Engineer: The target is the HPr family phosphocarrier protein from Brevibacillus.

Target sequence: MRMKKRLSITLRRALEPERMRNIVAKANQFDSYILIEHQNVQINAKSRLSTFGFFGAKQGETIVISAAGADAEEALEDLRSFLASE

Starting nanobody: QVQLVESGGGPVEAGGSLRLSCAASGRTSGILVMAWFRQAPGKEREFLSVLLWKYGFASIADSVKGRFTMSRDPAKITVYLQMNGLKPEDTAVYYCAALKRGFGDADQLRRNADDWGQGTQVTVSS

Predicted complex (target, then binder):
């Protein structure tokens, strides 16, 4: 893995089922390994099972997204933009 | 302190179907997910399915996808595992679990489960 990037996001609203499904779909467009962390629980952003464990994240809470791979920076920017749009 | 009671197991012939039930009672507020696992003799507990309680959506393990489905009845605080096309390899004790905390994968789901039922035996004859 050549590149490892991370960013921290404060949620503007809860990660409801449709939002999480879209995050998984968007993450799968990139080759990088992408992790989302909330309150010491890490999930693989490309795994639909992992998203079930993440539905406890609420408005105003902070998540950390990290990516490792050649397209890591692009992946993080795309996910940041999506989460900022609500 | 969620009490979980599984039922609906028993003997069944290969190719047959069973529906398992797991009724939850006690301190059920705050349940994030309910899940099904199974344990064959001499093996570790295997993840089968998980249901997100608030929304009723389920995710099914790839090993049984297309044959098993999970659903709920919120009025009865009960989840179901519909098992079709049963094979001798499905012989196991089937366990229900409830979790009020987050998890990142099936291993964490198993480790973080707050409450487990006592299990129901499914025996599939050839």
């Amino acid at each position: 893995m050549r590149m490892k990037k991370r960013l921290s996001i404060t949620l503007r609203r809860a990660l409801e089922p449709e939002r999480m499904r879209n995050i998984v779909a968007k993450a799968n467009q990139f080759d990088s390994y992408i992790l989302i962390e909330h309150q010491n629980v890490q999930i693989n952003a490309k795994s639909r099972l992992s998203t079930f464990g993440f539905f406890g994240a609420k408005q105003g809470e902070t998540i950390v997204i990290s990516a490792a791979g050649a397209d890591a920076e692009e992946a993080l920017e795309d996910l940041r933009s999506f989460l900022a749009s609500e | 302190q969620v009490q979980l009671v599984e039922s609906g197991g028993g003997p069944v012939e290969a190719g047959g179907s069973l529906r398992l039930s797991c009724a939850a009672s006690g301190r059920t507020s705050g349940i994030l997910v309910m899940a099904w696992f199974r344990q064959a003799p001499g093996k570790e507990r295997e993840f089968l399915s998980v249901l997100l309680w608030k929304y009723g959506f389920a995710s099914i393990a790839d090993s049984v996808k297309g044959r098993f489905t999970m659903s709920r009845d919120p009025a009865k605080i009960t989840v179901y595992l519909q098992m079709n096309g049963l094979k001798p390899e499905d012989t196991a004790v089937y366990y229900c679990a409830a979790l009020k905390r987050g998890f990142g994968d099936a291993d964490q789901l198993r480790r973080n489960a707050d409450d487990w039922g006592q299990g129901t035996q499914v025996t599939v004859s050839s």

Analyst: All the structures and binding outcomes here are computed predictions rather than measurements.

Engineer: Numbering straight along each chain, take S59T in the binder's CDR2. Is binding predicted to be better or worse?

Analyst: The starting design has no reliable placement on the target, so Ser59 has no known partners. The prediction is neither: binding should be similar. The mutant remains unplaced, suggesting that an extra methyl group changes little. The starting design stays as the baseline.

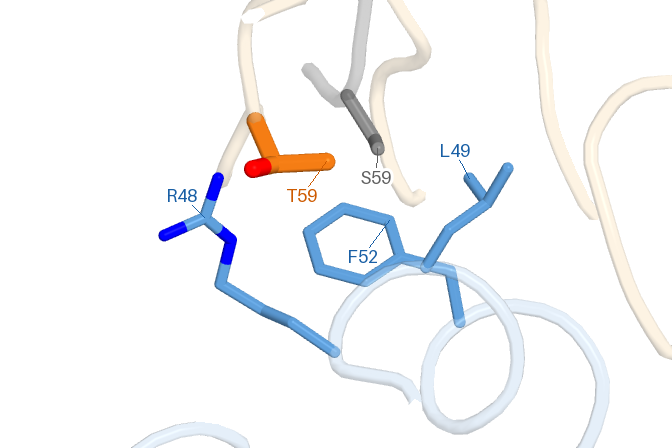
S59T near target Arg48, Leu49 and Phe52, with the old side chain gray, the new one orange and target residues blue. The close-ups each come from a single predicted structure, whose polar contacts are dashed; the text goes by what most predictions agree on, which may be fewer bonds.

Engineer: Leu52, also in CDR2, has no assignable contacts either. Does L52E make for a weaker predicted binder?

Analyst: Yes, weaker, so we drop it. There is still no trustworthy pose. Trading a hydrophobic side chain for a charged one may be costly, but there are no contacts to show why.

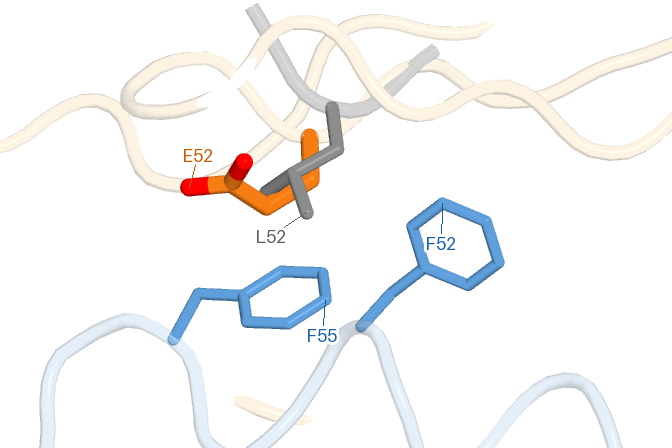
L52E with target Phe52 and Phe55.

Engineer: Would L52R/F57Y, at two CDR2 positions without known partners, improve on the baseline?

Analyst: No, it is a predicted setback, and the binding mode stays unresolved. Both swaps add polarity, but I can't separate their effects. The baseline stands.

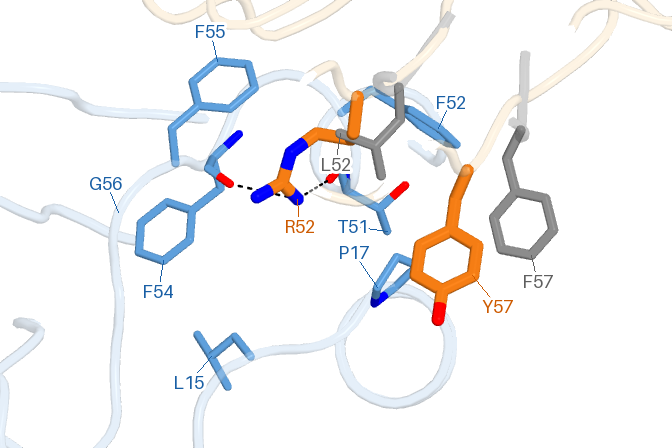
L52R/F57Y amid target residues including Pro17, Phe52 and Phe55.

Engineer: Back at the binder's Ser59, still without defined contacts, which direction does predicted binding move with S59F?

Analyst: Upward, and a credible pose appears. Phe59 lies against the target's helical Arg48, Leu49 and Phe52. A large ring can probably cover this mostly hydrophobic patch in a way serine and threonine cannot. S59F becomes the baseline.

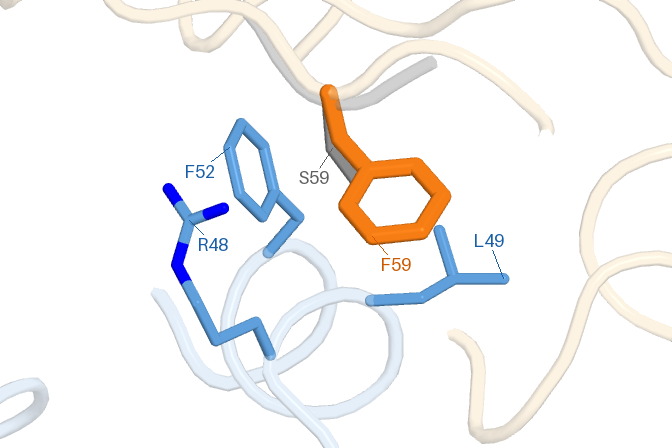
S59F with target Arg48, Leu49 and Phe52.

Engineer: In that pose, CDR1's Leu32 touches target Phe55. CDR3's Phe103 rests on target Phe52 and Gly53, with a backbone-to-backbone hydrogen bond to the latter. Is L32F/F103W expected to increase affinity?

Analyst: No, a large decrease is expected, and the pose becomes unreliable. Both side chains grow, so crowding is plausible, though either could be responsible. We keep neither.

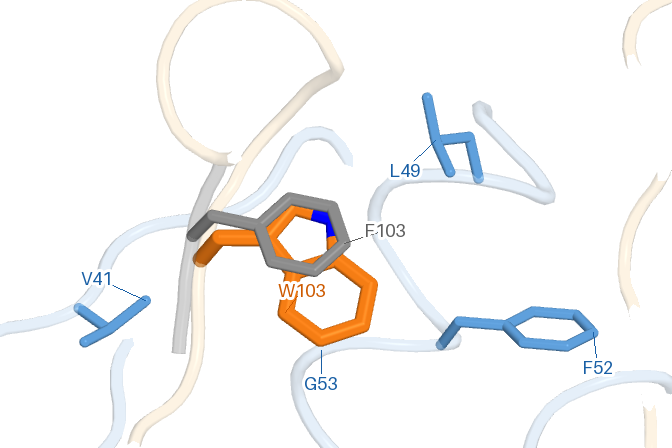
F103W with target Val41, Leu49, Phe52 and Gly53.

Engineer: The binder's Leu52 meets target Phe52, and its Phe59 covers Arg48, Leu49 and Phe52. Better or worse after L52F/F59E?

Analyst: Worse, by the prediction, with no dependable placement. Glutamate might seem a partner for target Arg48, but it gives up the ring and puts charge beside hydrophobic residues. The bulkier residue at 52 may contribute too. The baseline holds.

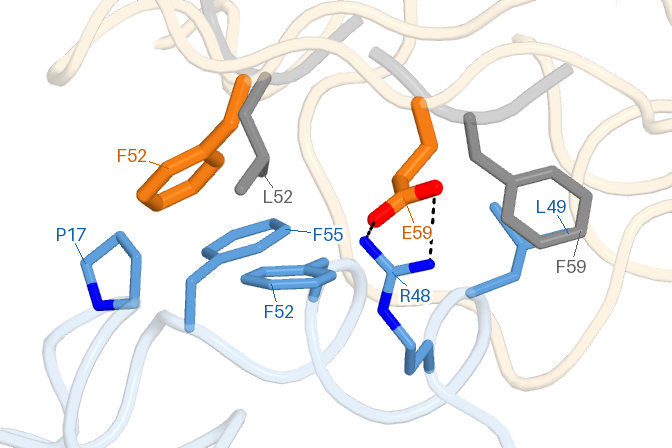
L52F/F59E with target Pro17, Arg48, Leu49, Phe52 and Phe55.

Engineer: CDR2's Ala58 only grazes target Phe52, next to Phe59 on its helical patch. Does A58L/F59L weaken predicted binding?

Analyst: Yes, it does, and the pose is no longer clear, so it is set aside. Leucine at 59 stays hydrophobic but may lack the ring's broad face. The enlargement at 58 could equally be the trouble.

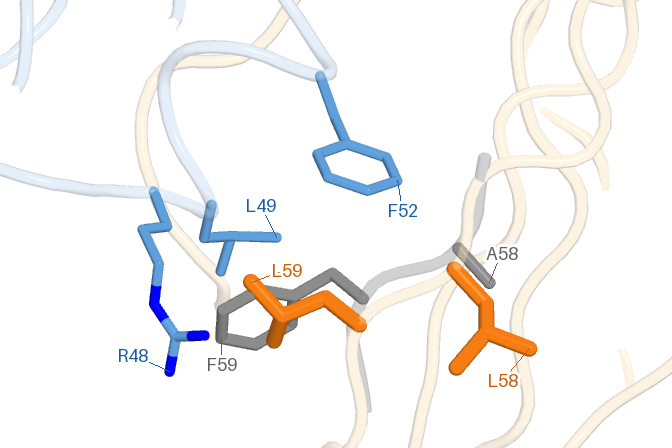
A58L/F59L with target Arg48, Leu49 and Phe52.

Engineer: The binder's Leu52 and Phe103 both lean on target Phe52, and Phe103 also meets Gly53. Would L52G/F103L be an improvement?

Analyst: No, a major predicted setback, leaving no convincing pose. Both swaps take away surface around the same target ring, which may explain it, though their shares are unknown. We stay with the baseline.

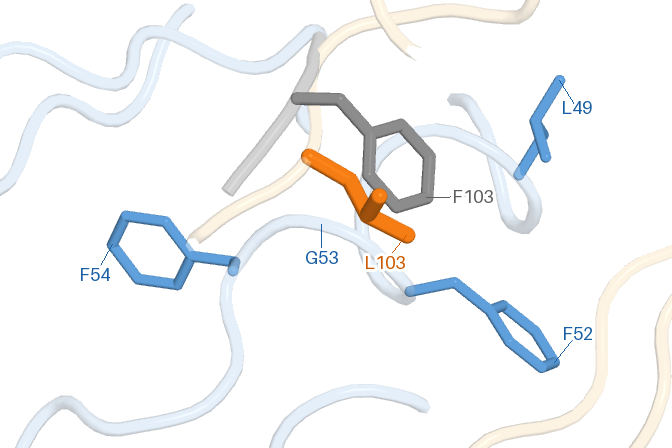
F103L, overlaid on the earlier design's pose, with target Leu49, Phe52, Gly53 and Phe54.

Engineer: CDR3's Gly104 hydrogen-bonds through its backbone to target Ser50, while Phe59 sits on Arg48, Leu49 and Phe52. Which way does F59S/G104A move things?

Analyst: Predicted binding moves down, and the placement turns uncertain. Undoing the swap that first gave a pose could account for that, so we learn little about alanine at 104. Neither is kept.

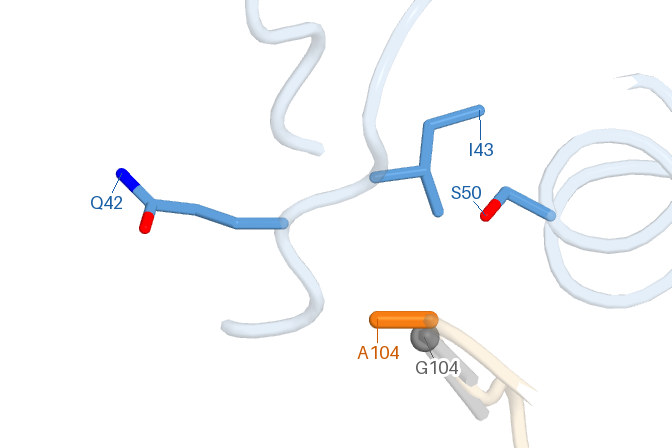
G104A with target Gln42, Ile43 and Ser50.

Engineer: Gly104 offers only that backbone bond to target Ser50. Is G104F expected to increase affinity?

Analyst: Yes, a large increase is expected. Phe104 keeps the bond and lays its ring against the target's strand residues Leu35, Gln42, Ile43 and Asn44. It seems to add a second anchor, on surface that glycine leaves uncovered. The baseline is now S59F/G104F.

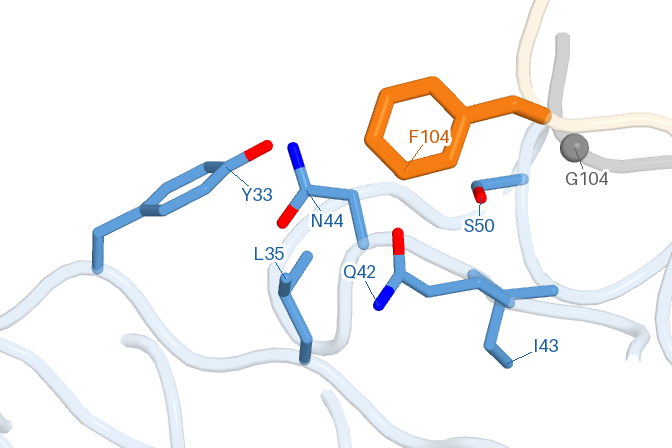
G104F with target Tyr33, Leu35, Gln42, Ile43, Asn44 and Ser50.

Engineer: Next door, the binder's Phe103 still contacts target Phe52 and Gly53. Better or worse after F103K?

Analyst: Much worse in the prediction, and no reliable pose survives. This single swap shows that position 103 matters in its own right. A flexible, charged lysine is probably a poor substitute for a flat ring on this nonpolar surface. Phe103 stays.

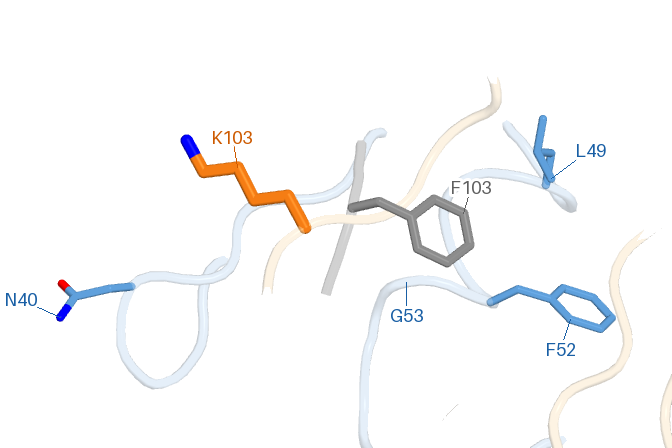
F103K, overlaid on the earlier design's pose, with target Asn40, Leu49, Phe52 and Gly53.

Engineer: Tyr55 in the binder's CDR2 rests against target Pro17. Does Y55D give a weaker predicted binder?

Analyst: Yes, far weaker, with its placement in doubt. Aromatic rings stack well on proline, and aspartate cannot offer that. Its charge may also be unwelcome near target Glu16. We keep Tyr55.

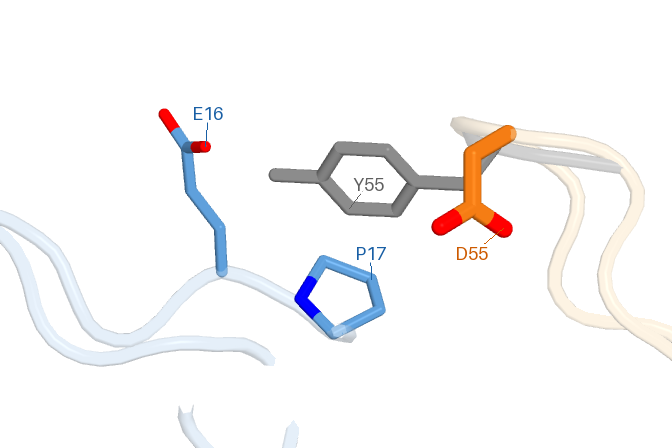
Y55D, overlaid on the earlier design's pose, with target Glu16 and Pro17.

Engineer: CDR3's Gly102 just brushes target Val41 and Gly53. Would G102L improve on the baseline?

Analyst: No, it is a severe predicted setback, and the mutant can't be placed with confidence. There may be no room for a side chain, or the loop may need a backbone shape that glycine allows. Gly102 remains.

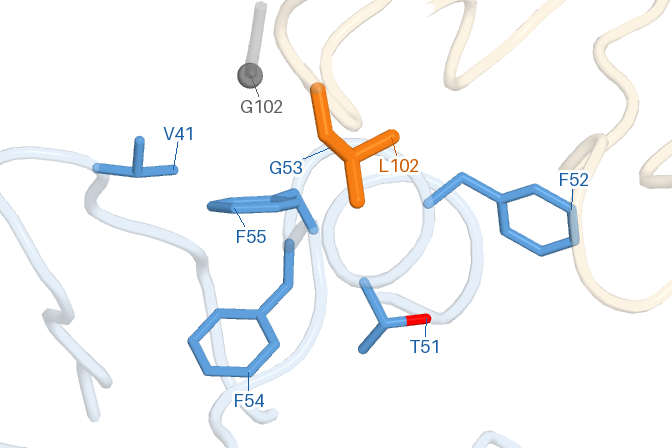
G102L, overlaid on the earlier design's pose, with target residues including Val41, Phe52 and Gly53.

Engineer: Asp105 in CDR3 makes only glancing contact with target Leu49. Which direction does D105E take predicted binding?

Analyst: Sharply downward, so it is dropped. Glu105 has the same charge and the same faint contact with Leu49, so the contacts don't explain the loss. Aspartate might help shape the loop, but that is conjecture.

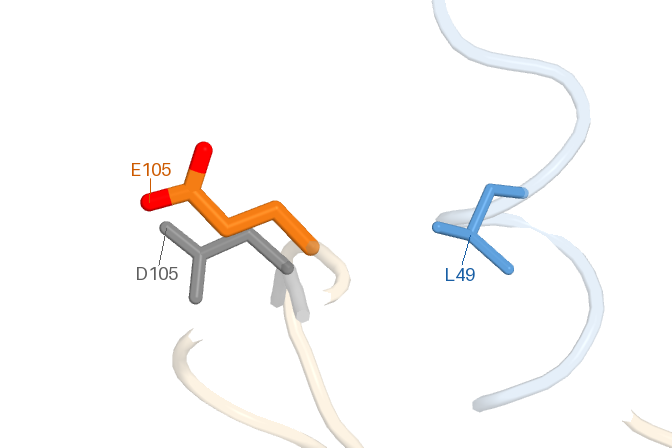
D105E with target Leu49.

Engineer: In this baseline, the binder's Leu32 touches target Gly53 and Phe55. Is L32F alone expected to increase affinity?

Analyst: No, a decrease is expected. Phe32 keeps both partners and also reaches target Phe54, yet the wider contact doesn't help. Perhaps the ring fits awkwardly at this spot. The baseline is unchanged.

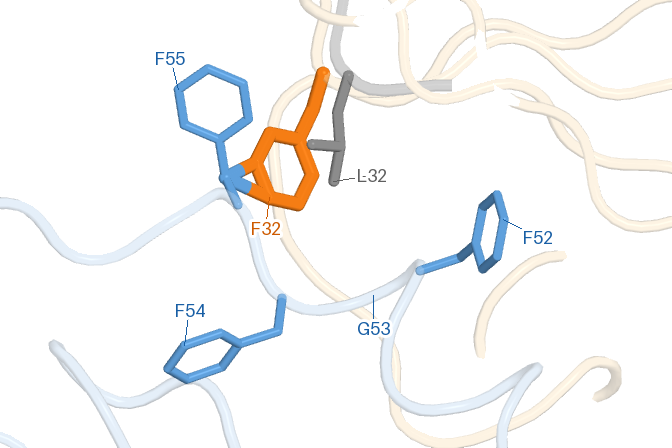
L32F with target Phe52, Gly53, Phe54 and Phe55.

Engineer: Take that Leu32, on target Gly53 and Phe55, together with CDR2's Phe57, on target Pro17 and Phe52. Better or worse after L32I/F57L?

Analyst: Better, according to the prediction. Ile32 touches only Phe55, while Leu57 retains Pro17 and Phe52. Compact aliphatic side chains may settle in more comfortably, but no contact is gained and neither swap can take the credit alone. Both join the baseline.

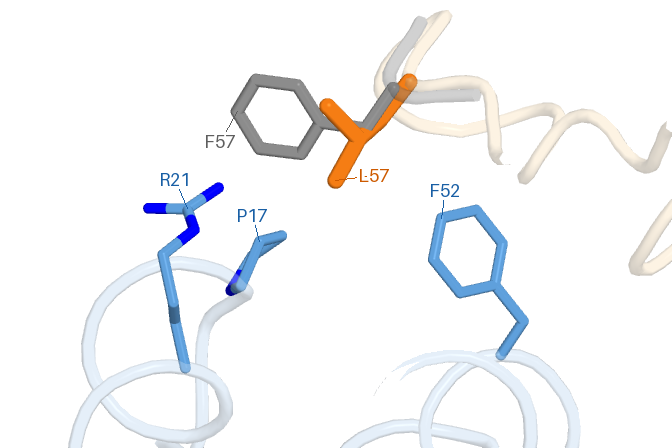
F57L with target Pro17, Arg21 and Phe52.

Engineer: The binder's Leu52 still lies on target Phe52, and Asp105 skims Leu49. Does L52I/D105P weaken predicted binding?

Analyst: Yes, greatly, and the pose becomes doubtful. Isoleucine branches closer to the backbone, while proline restricts the loop and removes a charge. Either could disturb the fit, and we keep neither.

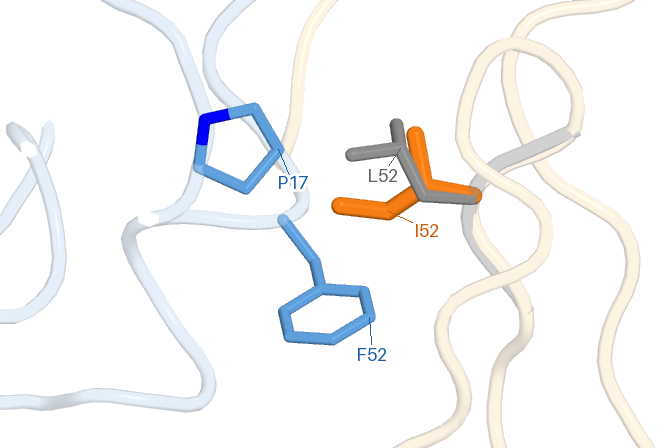
L52I, overlaid on the earlier design's pose, with target Pro17 and Phe52.

Engineer: CDR3's Lys100 has no consistent target contact. Phe104 covers target Leu35, Gln42, Ile43 and Asn44 and bonds to Ser50. Would K100F/F104S be an improvement?

Analyst: No, a large setback is predicted. Phe100 finds no steady partner, and Ser104 keeps the backbone bond but loses the strand contacts. Given the earlier gain from G104F, the missing ring is the likely cause, though K100F may add to it. The baseline stands.

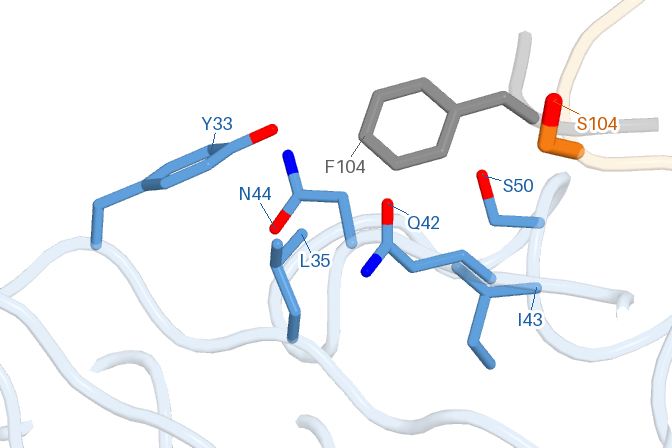
F104S with target Tyr33, Leu35, Gln42, Ile43, Asn44 and Ser50.

Engineer: The binder's Leu57 touches target Pro17 and Phe52. Which direction does L57V move predicted binding?

Analyst: Nowhere; it stays about flat. Val57 keeps both partners. Elsewhere, the binder's Tyr55 gains contact with target Glu16, while Ile32 loses target Phe55. A smaller hydrophobic residue seems adequate at 57, but the baseline keeps leucine.

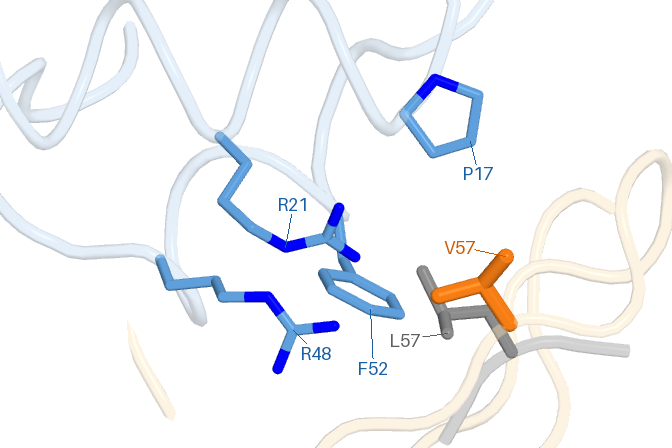
L57V with target Pro17, Arg21, Arg48 and Phe52.

Engineer: Which design comes out best overall?

Analyst: The one carrying L32I/F57L/S59F/G104F. It is predicted to bind far better than the start, with moderate confidence in its interface.

Final sequence: QVQLVESGGGPVEAGGSLRLSCAASGRTSGIIVMAWFRQAPGKEREFLSVLLWKYGLAFIADSVKGRFTMSRDPAKITVYLQMNGLKPEDTAVYYCAALKRGFFDADQLRRNADDWGQGTQVTVSS

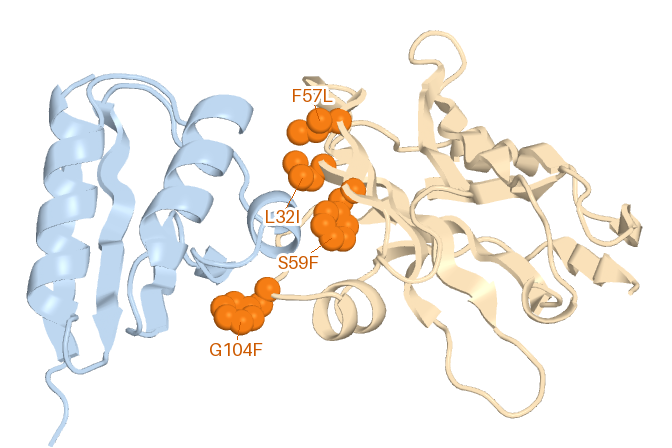
The final complex, with the target pale blue, the binder pale orange and side chains that differ from the start as orange spheres.

Engineer: What does this target want from a binder?

Analyst: The predictions favor hydrophobic coverage of the target's helical Leu49 and Phe52, plus a ring on the neighboring strands. The binder's Phe59 covers Arg48, Leu49 and Phe52, and its Phe103 covers Leu49, Phe52 and Gly53. Phe104 takes the strand patch of Leu35, Gln42, Ile43 and Asn44, while its backbone bonds to Ser50. Phenylalanine is the favored residue at all three positions.

Around them, the binder's framework Phe47 touches target Leu49, and its Val50 and Leu52 meet target Phe52. Val50 and Phe47 are never varied, while every mutant replacing Leu52 fares worse, usually with a second swap present. The predictions favor tyrosine at binder position 55 against target Pro17, leucine or valine at 57, and an aliphatic residue over phenylalanine at 32, beside target Phe55.

They argue against trading the rings at 55 and 103 for charges, or stripping those at 59 and 104. They also favor leaving the binder's Gly102 and Asp105 alone: both make only faint contact, yet a single swap at either carries a large predicted cost.